# Designing a nanobody against a transglutaminase-like protein

The target was a transglutaminase-like superfamily protein from Virgibacillus chiguensis.

Target sequence: MKKMYIFILLYINLILFDIRLNRRGFNELFSNYSLRYEYPKQLRQVNFTDSRLKKEIETFFEIMDVAIAWYPRKADCLHKTLLGYRYLRKKFSIPVYMVVGVRKFPFEAHAWLKIENDDFFDSEIDTSYLQIILNSNNIVRLGK

Starting nanobody, numbered sequentially rather than by an antibody scheme: EVQLVESGGGLVQAGGSLRLSCVASGITLSNNLMAWYRQPPGNERDWVATIGPGYIDYADSVKGRFTVSRDNAKNTLYLQMNSLEPEDTATYYCWDFGYDIWGQGTLVTVSS

A model of the two together, with the target as the first chain:
């Protein structure tokens, strides 16, 4: 029952995210999320030995993956990254940051979460070959 | 409805120039990470150029001849193609990373 409630909430947030993406574009949305969720100012030290916190986070992302799979539009790395960034920072005060990286041969682009110098998730994609081109910690205001 | 529509393709002599346009509707491009790809007849789709916030890069085969740019006010991505060669003959597609959506393509034919 709790999982169904979380799924419905996440699915609604996928729809709202797409509306914002369509209206504002990726770069503005990335910048807005970076600035809006830099709060709280007192970021939690990550304690991966806290099994309850770890389970809660794992359950959230499992449900997110199911919601993305049922979503009729492509809702892959970017949706998961921005919604995960919001959730982890807002609810858990975990100091993750968002990145977008590219590689040239073959050309690929991915978005994901990091903490300190490590990827936040176990990635099936080798991110070591990706050049980071956007980083939420280093957002530069355009038109300064 | 979210769409990318390419235009500006056609037949051109080797050494000539074309400018392709990719107009977005239903989404705002606003410095999004976007790319041009091309698919030569009977071949796989190849990457051509990418533009993003503070980022521009080109495939080695087009570097120095092609220029990617955009006009956020017109919600349009451009590809200026100069010094065209017969090997540049392909259907050219634009792509948006944020939405993972492709245009329908515009055919470029370069005759010798």
């Amino acid at each position: 029952m709790k999982k169904m409630y979380i799924f419905i909430l996440l699915y609604i947030n996928l729809i709202l995210f797409d509306i914002r993406l369509n209206r504002r574009g990726f770069n503005e949305l990335f910048s807005n999320y970076s600035l809006r969720y830099e709060y709280p100012k007192q970021l939690r030290q990550v304690n991966f030995t806290d099994s309850r916190l770890k389970k809660e986070i794992e359950t959230f992302f499992e449900i997110m993956d199911v919601a993305i799979a049922w979503y009729p539009r492509k809702a892959d790395c970017l949706h998961k990254t921005l919604l995960g960034y919001r959730y982890l920072r807002k609810k858990f005060s975990i100091p993750v940051y968002m990145v977008v990286g590219v590689r040239k041969f073959p050309f690929e682009a991915h978005a994901w979460l990091k903490i300190e110098n490590d990827d936040f998730f176990d990635s099936e994609i080798d991110t070591s070959y990706l050049q980071i081109i956007l980083n939420s910690n280093n957002i530069v205001r355009l038109g300064k | 409805e979210v769409q990318l529509v390419e235009s500006g393709g056609g037949l051109v002599q080797a050494g000539g120039s074309l400018r392709l346009s990719c107009v977005a509707s239903g989404i705002t491009l606003s410095n999004n990470l976007m790319a041009w790809y091309r698919q030569p007849p009977g071949n796989e789709r190849d990457w051509v150029a990418t533009i993003g916030p503070g980022y521009i890069d080109y495939a080695d085969s087009v570097k120095g001849r092609f220029t990617v740019s955009r006009d956020n006010a017109k919600n349009t991505l451009y590809l200026q193609m100069n010094s065209l060669e017969p090997e540049d003959t392909a259907t050219y597609y634009c792509w948006d990373f944020g939405y993972d959506i492709w245009g329908q393509g515009t055919l470029v034919t370069v005759s010798s």

All structures and outcomes here were computed, not measured in an assay.

1. Ile27Gln/Phe97Leu altered CDR1 and CDR3. Ile27 had rested on target Asn22, and Phe97 on target Phe26, Cys77, Val100, Ala109 and His110. Predicted binding dropped sharply, and the starting design remained the parent. No reliable pose emerged. Leucine may have underfilled that largely hydrophobic pocket, though Gln27 could share the blame.

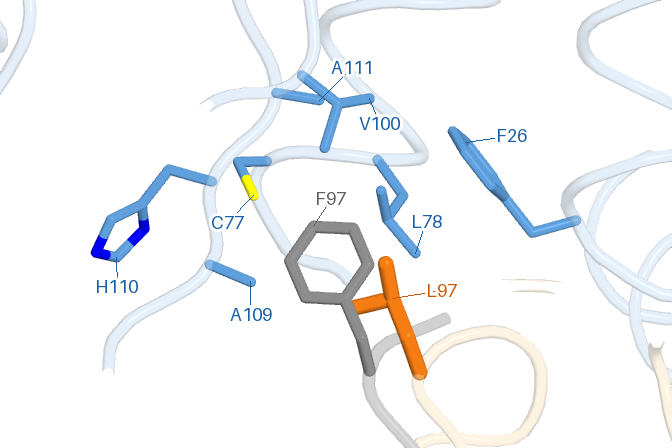
Phe97Leu near target Phe26, Val100 and Ala109, with the old side chain gray, the new one orange and target residues blue. Throughout, dashed lines are the polar contacts of just the one model drawn; the discussion ignores those that don't recur across predictions.

2. In Asn31Ser/Gly52Phe/Phe97Trp, Asn31 had touched target Asn27, Gly52 in CDR2 had lacked a steady partner, and Phe97 had occupied the pocket. The variant was expected to bind more tightly and became the parent. Ser31 hydrogen-bonded to the backbone of target Asn27 and Glu28, while Phe52 covered target Phe26, Ile133 and Leu134. Trp97 reached target Leu78 and Ala111 and bonded to the Ala109 backbone, as an indole NH can and a phenyl ring cannot. Any of the three changes could have helped.

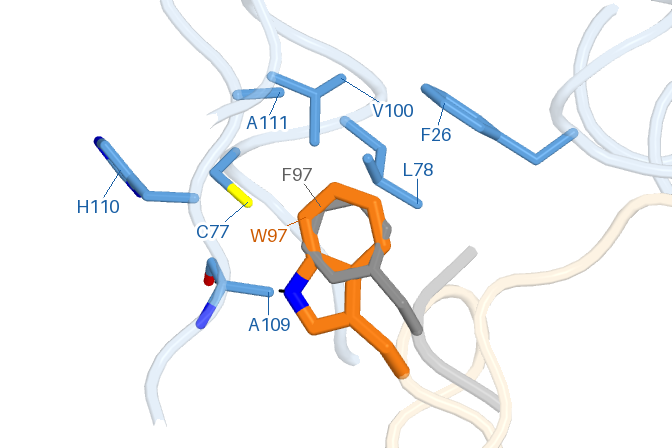
Phe97Trp among target Phe26, Leu78, Val100, Ala109 and His110.

3. Asp57Lys reversed a CDR2 charge that had formed a salt bridge with target Lys104. Predicted affinity declined steeply, and the change was discarded. The complex could not be placed with confidence, probably because attraction had become repulsion between two lysines.

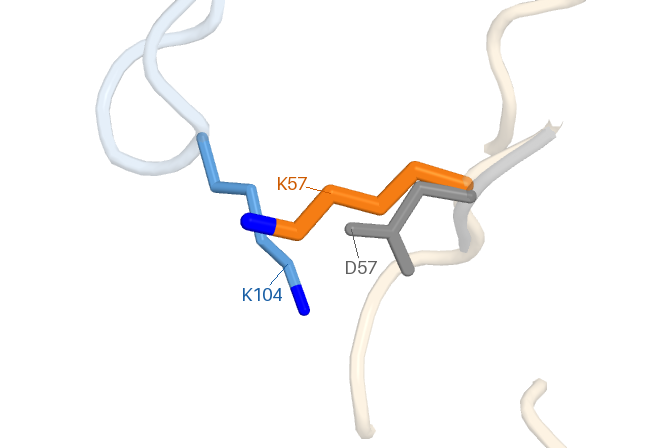
Asp57Lys beside target Lys104, overlaid on the parent's pose.

4. Gly26Arg replaced a CDR1 residue that had only grazed target Asn22. Modelled binding was on par with that of the parent, which was kept. Arginine also made only glancing contact, suggesting that this position lay at the rim, although binder Tyr99 gained a hydrogen bond to the target Asn22 backbone.

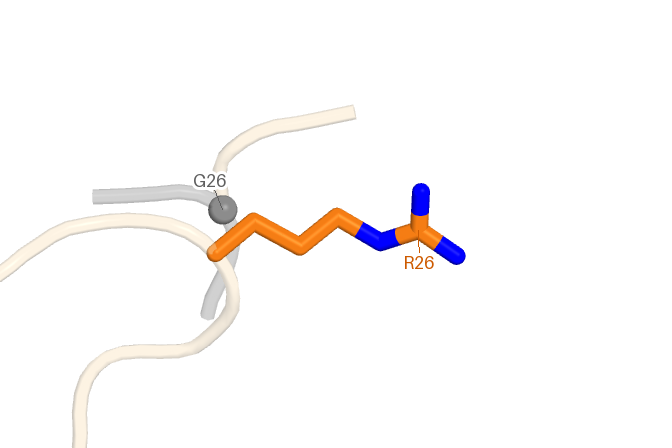
Gly26Arg, with no target residue near enough to draw.

5. Thr28Ile/Ser31Asp/Trp97Leu came next. Thr28 had hydrogen-bonded to the backbone of target Asn22 and Arg23, Ser31 to that of Asn27 and Glu28, and Trp97 had filled the pocket. Binding fell heavily in the model, so the parent stayed. Ile28 kept only its main-chain hydrogen bond, Asp31 made none, and Leu97 touched just target Ala109. Lost hydroxyls and an emptier pocket were both plausible causes.

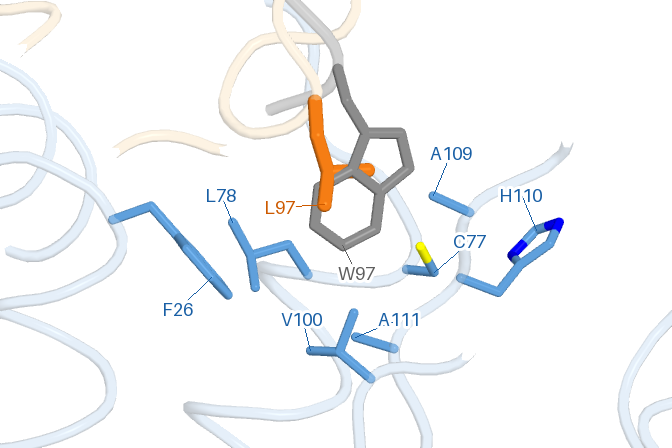
Trp97Leu among target Phe26, Leu78, Val100 and Ala109.

6. Thr28Ser/Ser31His/Tyr55Leu changed the same two CDR1 hydrogen-bonding residues, along with Tyr55, which had lain against target Val102 and Ile133. The variant was expected to bind far more weakly and was set aside. With no credible pose, the cause stayed uncertain: histidine may have crowded the target backbone, or leucine may have covered less surface than tyrosine.

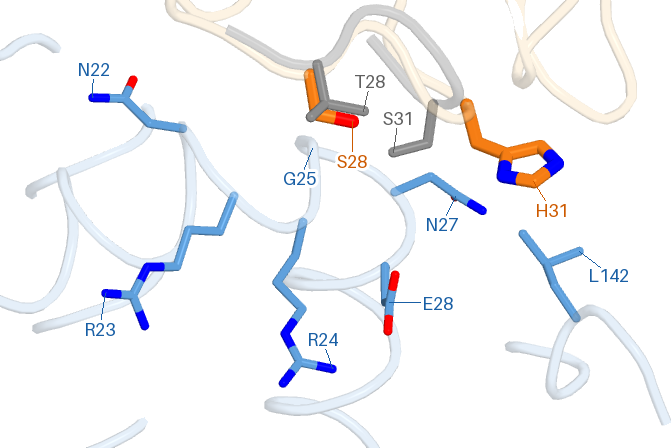
Ser31His and Thr28Ser near target Asn22, Arg23, Asn27 and Glu28.

7. Before Asn32Thr/Leu33Gly/Tyr55Phe, Asn32 had bonded to the backbone of target Phe26, Leu33 had touched target Phe107, and Tyr55 had covered target Val102 and Ile133. Computed affinity declined sharply, leaving the parent in place. No dependable complex was obtained. Glycine removed a hydrophobic side chain and threonine shortened a polar one, so the loss could not be pinned on tyrosine's missing hydroxyl.

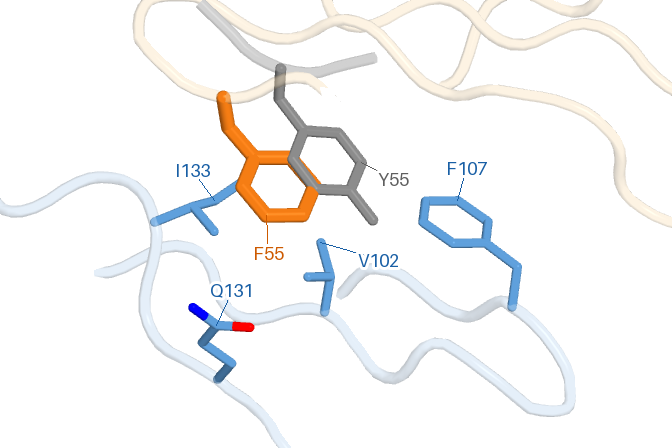
Tyr55Phe near target Val102, Phe107 and Ile133.

8. Ser30Gly/Trp97Phe/Gly98Ala altered the pocket tryptophan and two residues with faint contacts, Ser30 to target Arg24 and Gly98 to target Leu78. Predicted binding was worse than that of the parent, which was retained. Gly30 had no steady contact, while Ala98 met target Leu21 and Phe26. Phe97 touched only target Ala109 and His110 and lacked the backbone hydrogen bond, consistent with the pocket preferring tryptophan.

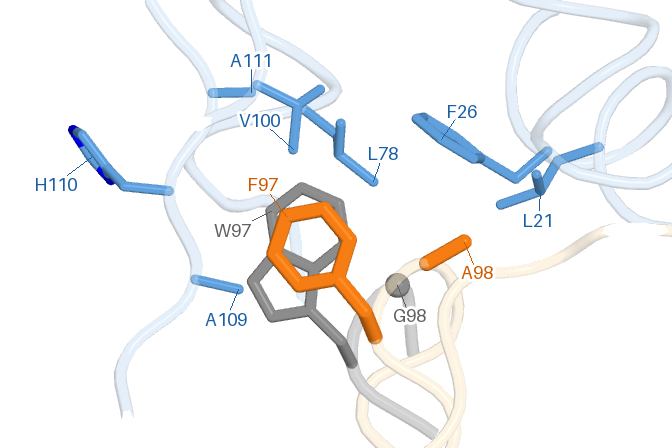
Trp97Phe and Gly98Ala near target Leu21, Phe26, Ala109 and His110.

9. In Ile27Leu/Ser31Asp/Tyr55Asn, Ile27 had brushed target Asn22, Ser31 had bonded to target Asn27 and Glu28, and Tyr55 had rested on target Val102 and Ile133. Binding dropped steeply in the prediction, and nothing was carried forward. The pose was unresolved. Aspartate may have been repelled by target Glu28, and asparagine was probably a poor match for aliphatic neighbors.

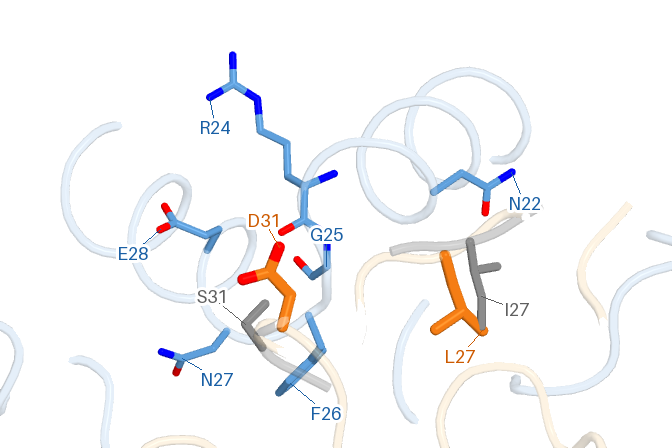
Ser31Asp and Ile27Leu near target Asn22, Asn27 and Glu28, overlaid on the parent's pose.

10. Phe52Tyr/Pro53Trp/Tyr55Phe reworked CDR2. Phe52 had contacted target Phe26, Ile133 and Leu134, Pro53 target Asn27, and Tyr55 target Val102 and Ile133. The variant was expected to bind much more weakly, and the parent stood. No convincing pose was found. Swapping rigid proline for bulky tryptophan may have distorted the loop, or Tyr52 may have buried an unpaired hydroxyl.

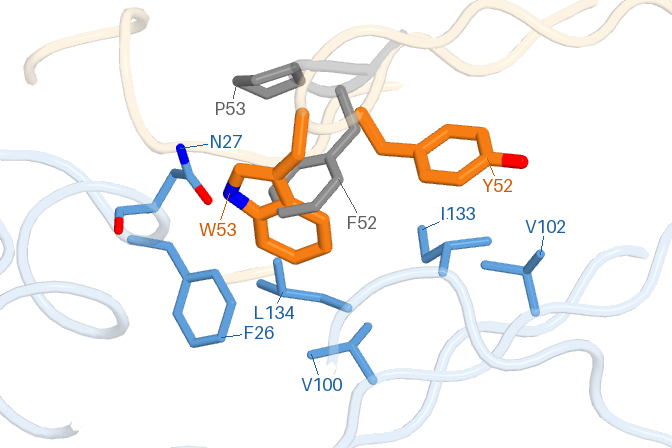
Pro53Trp and Phe52Tyr near target Phe26, Asn27, Ile133 and Leu134, overlaid on the parent's pose.

11. Ile27Thr made a CDR1 residue smaller and more polar where it had skimmed target Asn22. Predicted affinity held steady, and the parent kept Ile27. Threonine made the same marginal contact, so this side chain probably contributed little directly.

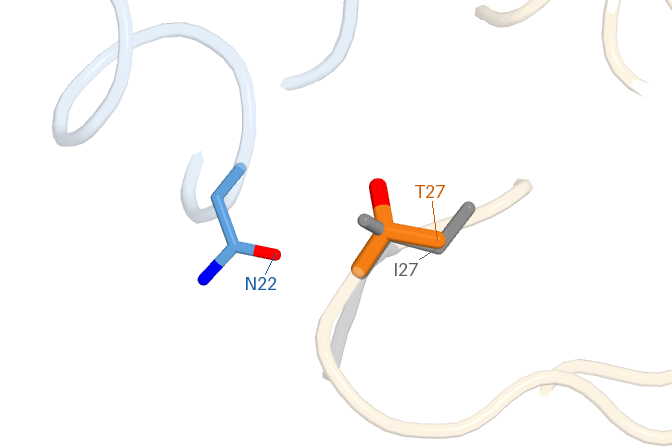
Ile27Thr beside target Asn22.

12. Ile27Leu/Thr28Ser/Leu33Asp changed Ile27, which had grazed target Asn22, Thr28, which had bonded to target Asn22 and Arg23, and Leu33, which had leaned on target Phe107. Modelled binding was far worse than the parent's, and the variant was dropped. It yielded no trustworthy pose. Burying a carboxylate among hydrophobic residues is costly, making Asp33 a likely but unproven cause.

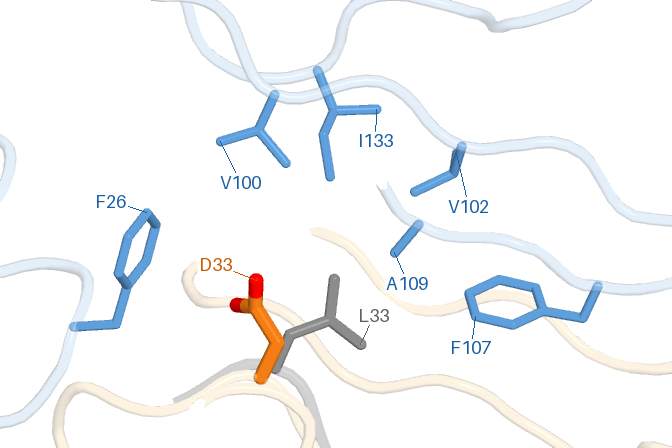
Leu33Asp near target Phe26, Val102 and Phe107, overlaid on the parent's pose.

13. Tyr99Asn removed a CDR3 ring that had touched target Leu21, Asn22 and Arg73 and hydrogen-bonded to Asn22. Predicted binding rose, and this variant became the parent. Asn99 kept only the contact with target Leu21, while binder Thr28 settled against target Arg24. The contacts did not readily explain the gain.

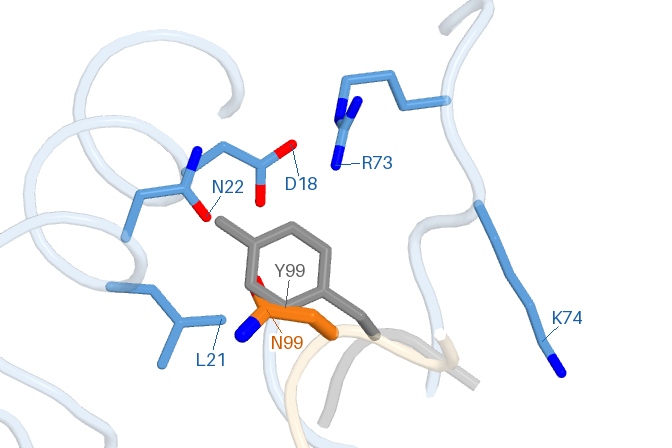
Tyr99Asn near target Leu21, Asn22 and Arg73.

14. In Thr28Asn/Gly98Ala, Thr28 had shared a main-chain hydrogen bond with target Asn22 and touched Arg24, while Gly98 had brushed target Leu21 and Leu78. The variant was expected to bind more tightly and replaced the parent. Asn28 bonded to the target Arg24 backbone, and binder Ser31 gained backbone bonds to target Asn27. Ala98 took over from Asn99 against target Leu21. Either change might have helped; Ala98 had also appeared in variant 8, where losing Trp97 may have masked any benefit.

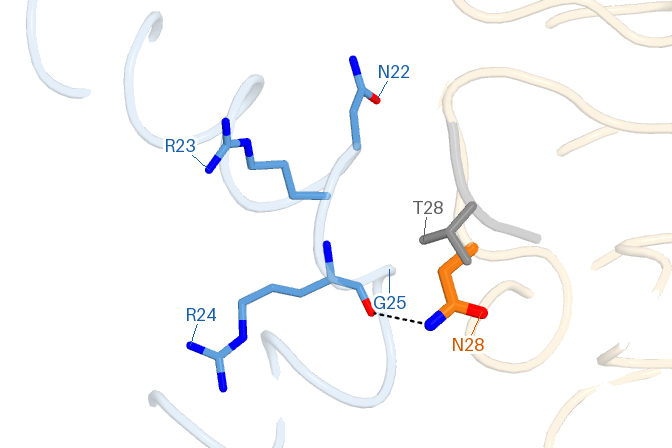
Thr28Asn near target Asn22, Arg23, Arg24 and Gly25.

15. Leu33Phe/Asp57Gly changed the partners of target Phe107 and Lys104, respectively. Computed affinity declined sharply, and the parent was kept. Phe33 reached target Val102 and Ala109 as well as Phe107, but binder Trp95 lost Phe107. Gly57 had no steady contact, and binder Asp60 also lost its salt bridge to target Lys104. Losing both bridges probably outweighed the added packing, in keeping with variant 3.

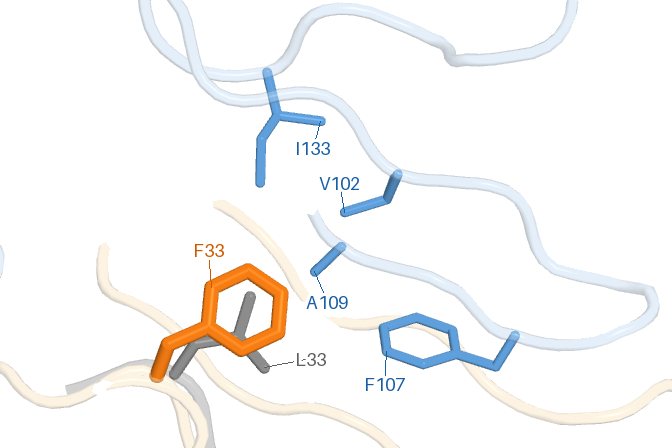
Leu33Phe near target Val102, Phe107 and Ala109.

The best design was variant 14, carrying Thr28Asn/Asn31Ser/Gly52Phe/Phe97Trp/Gly98Ala/Tyr99Asn. It had a confidently modelled interface and was predicted to bind far better than the starting nanobody.

Final sequence: EVQLVESGGGLVQAGGSLRLSCVASGINLSSNLMAWYRQPPGNERDWVATIFPGYIDYADSVKGRFTVSRDNAKNTLYLQMNSLEPEDTATYYCWDWANDIWGQGTLVTVSS

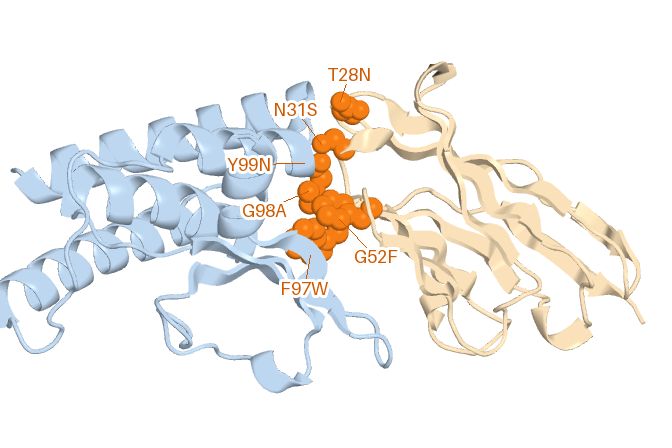
The final complex, with the target pale blue, the binder pale orange and side chains that differ from the start as orange spheres.

Overall, the predictions favored large aromatics on this target's hydrophobic surface: Trp97 in the pocket of target Phe26, Leu78, Val100, Ala109 and His110, Phe52 over target Phe26, Ile133 and Leu134, and Tyr55 over target Val102 and Ile133. Binder Leu33, Trp47, Thr50 and Trp95 surrounded target Phe107. Compact, neutral polar residues at binder positions 28, 31 and 32 suited the target backbone from Arg24 to Glu28. Acidic Asp57 and Asp60 paired with target Lys104, and Asp100 with target Lys74. Near target Leu21, the favored design had small Ala98 and Asn99, while binder positions 26 and 27 each tolerated a lone substitution.

The clearest thing to avoid was a positive charge at binder position 57. The predictions also disfavored variants that removed that acid, shrank residue 97, put aspartate or histidine at 31, or replaced Leu33 or Tyr55, although those changes were only tested alongside others.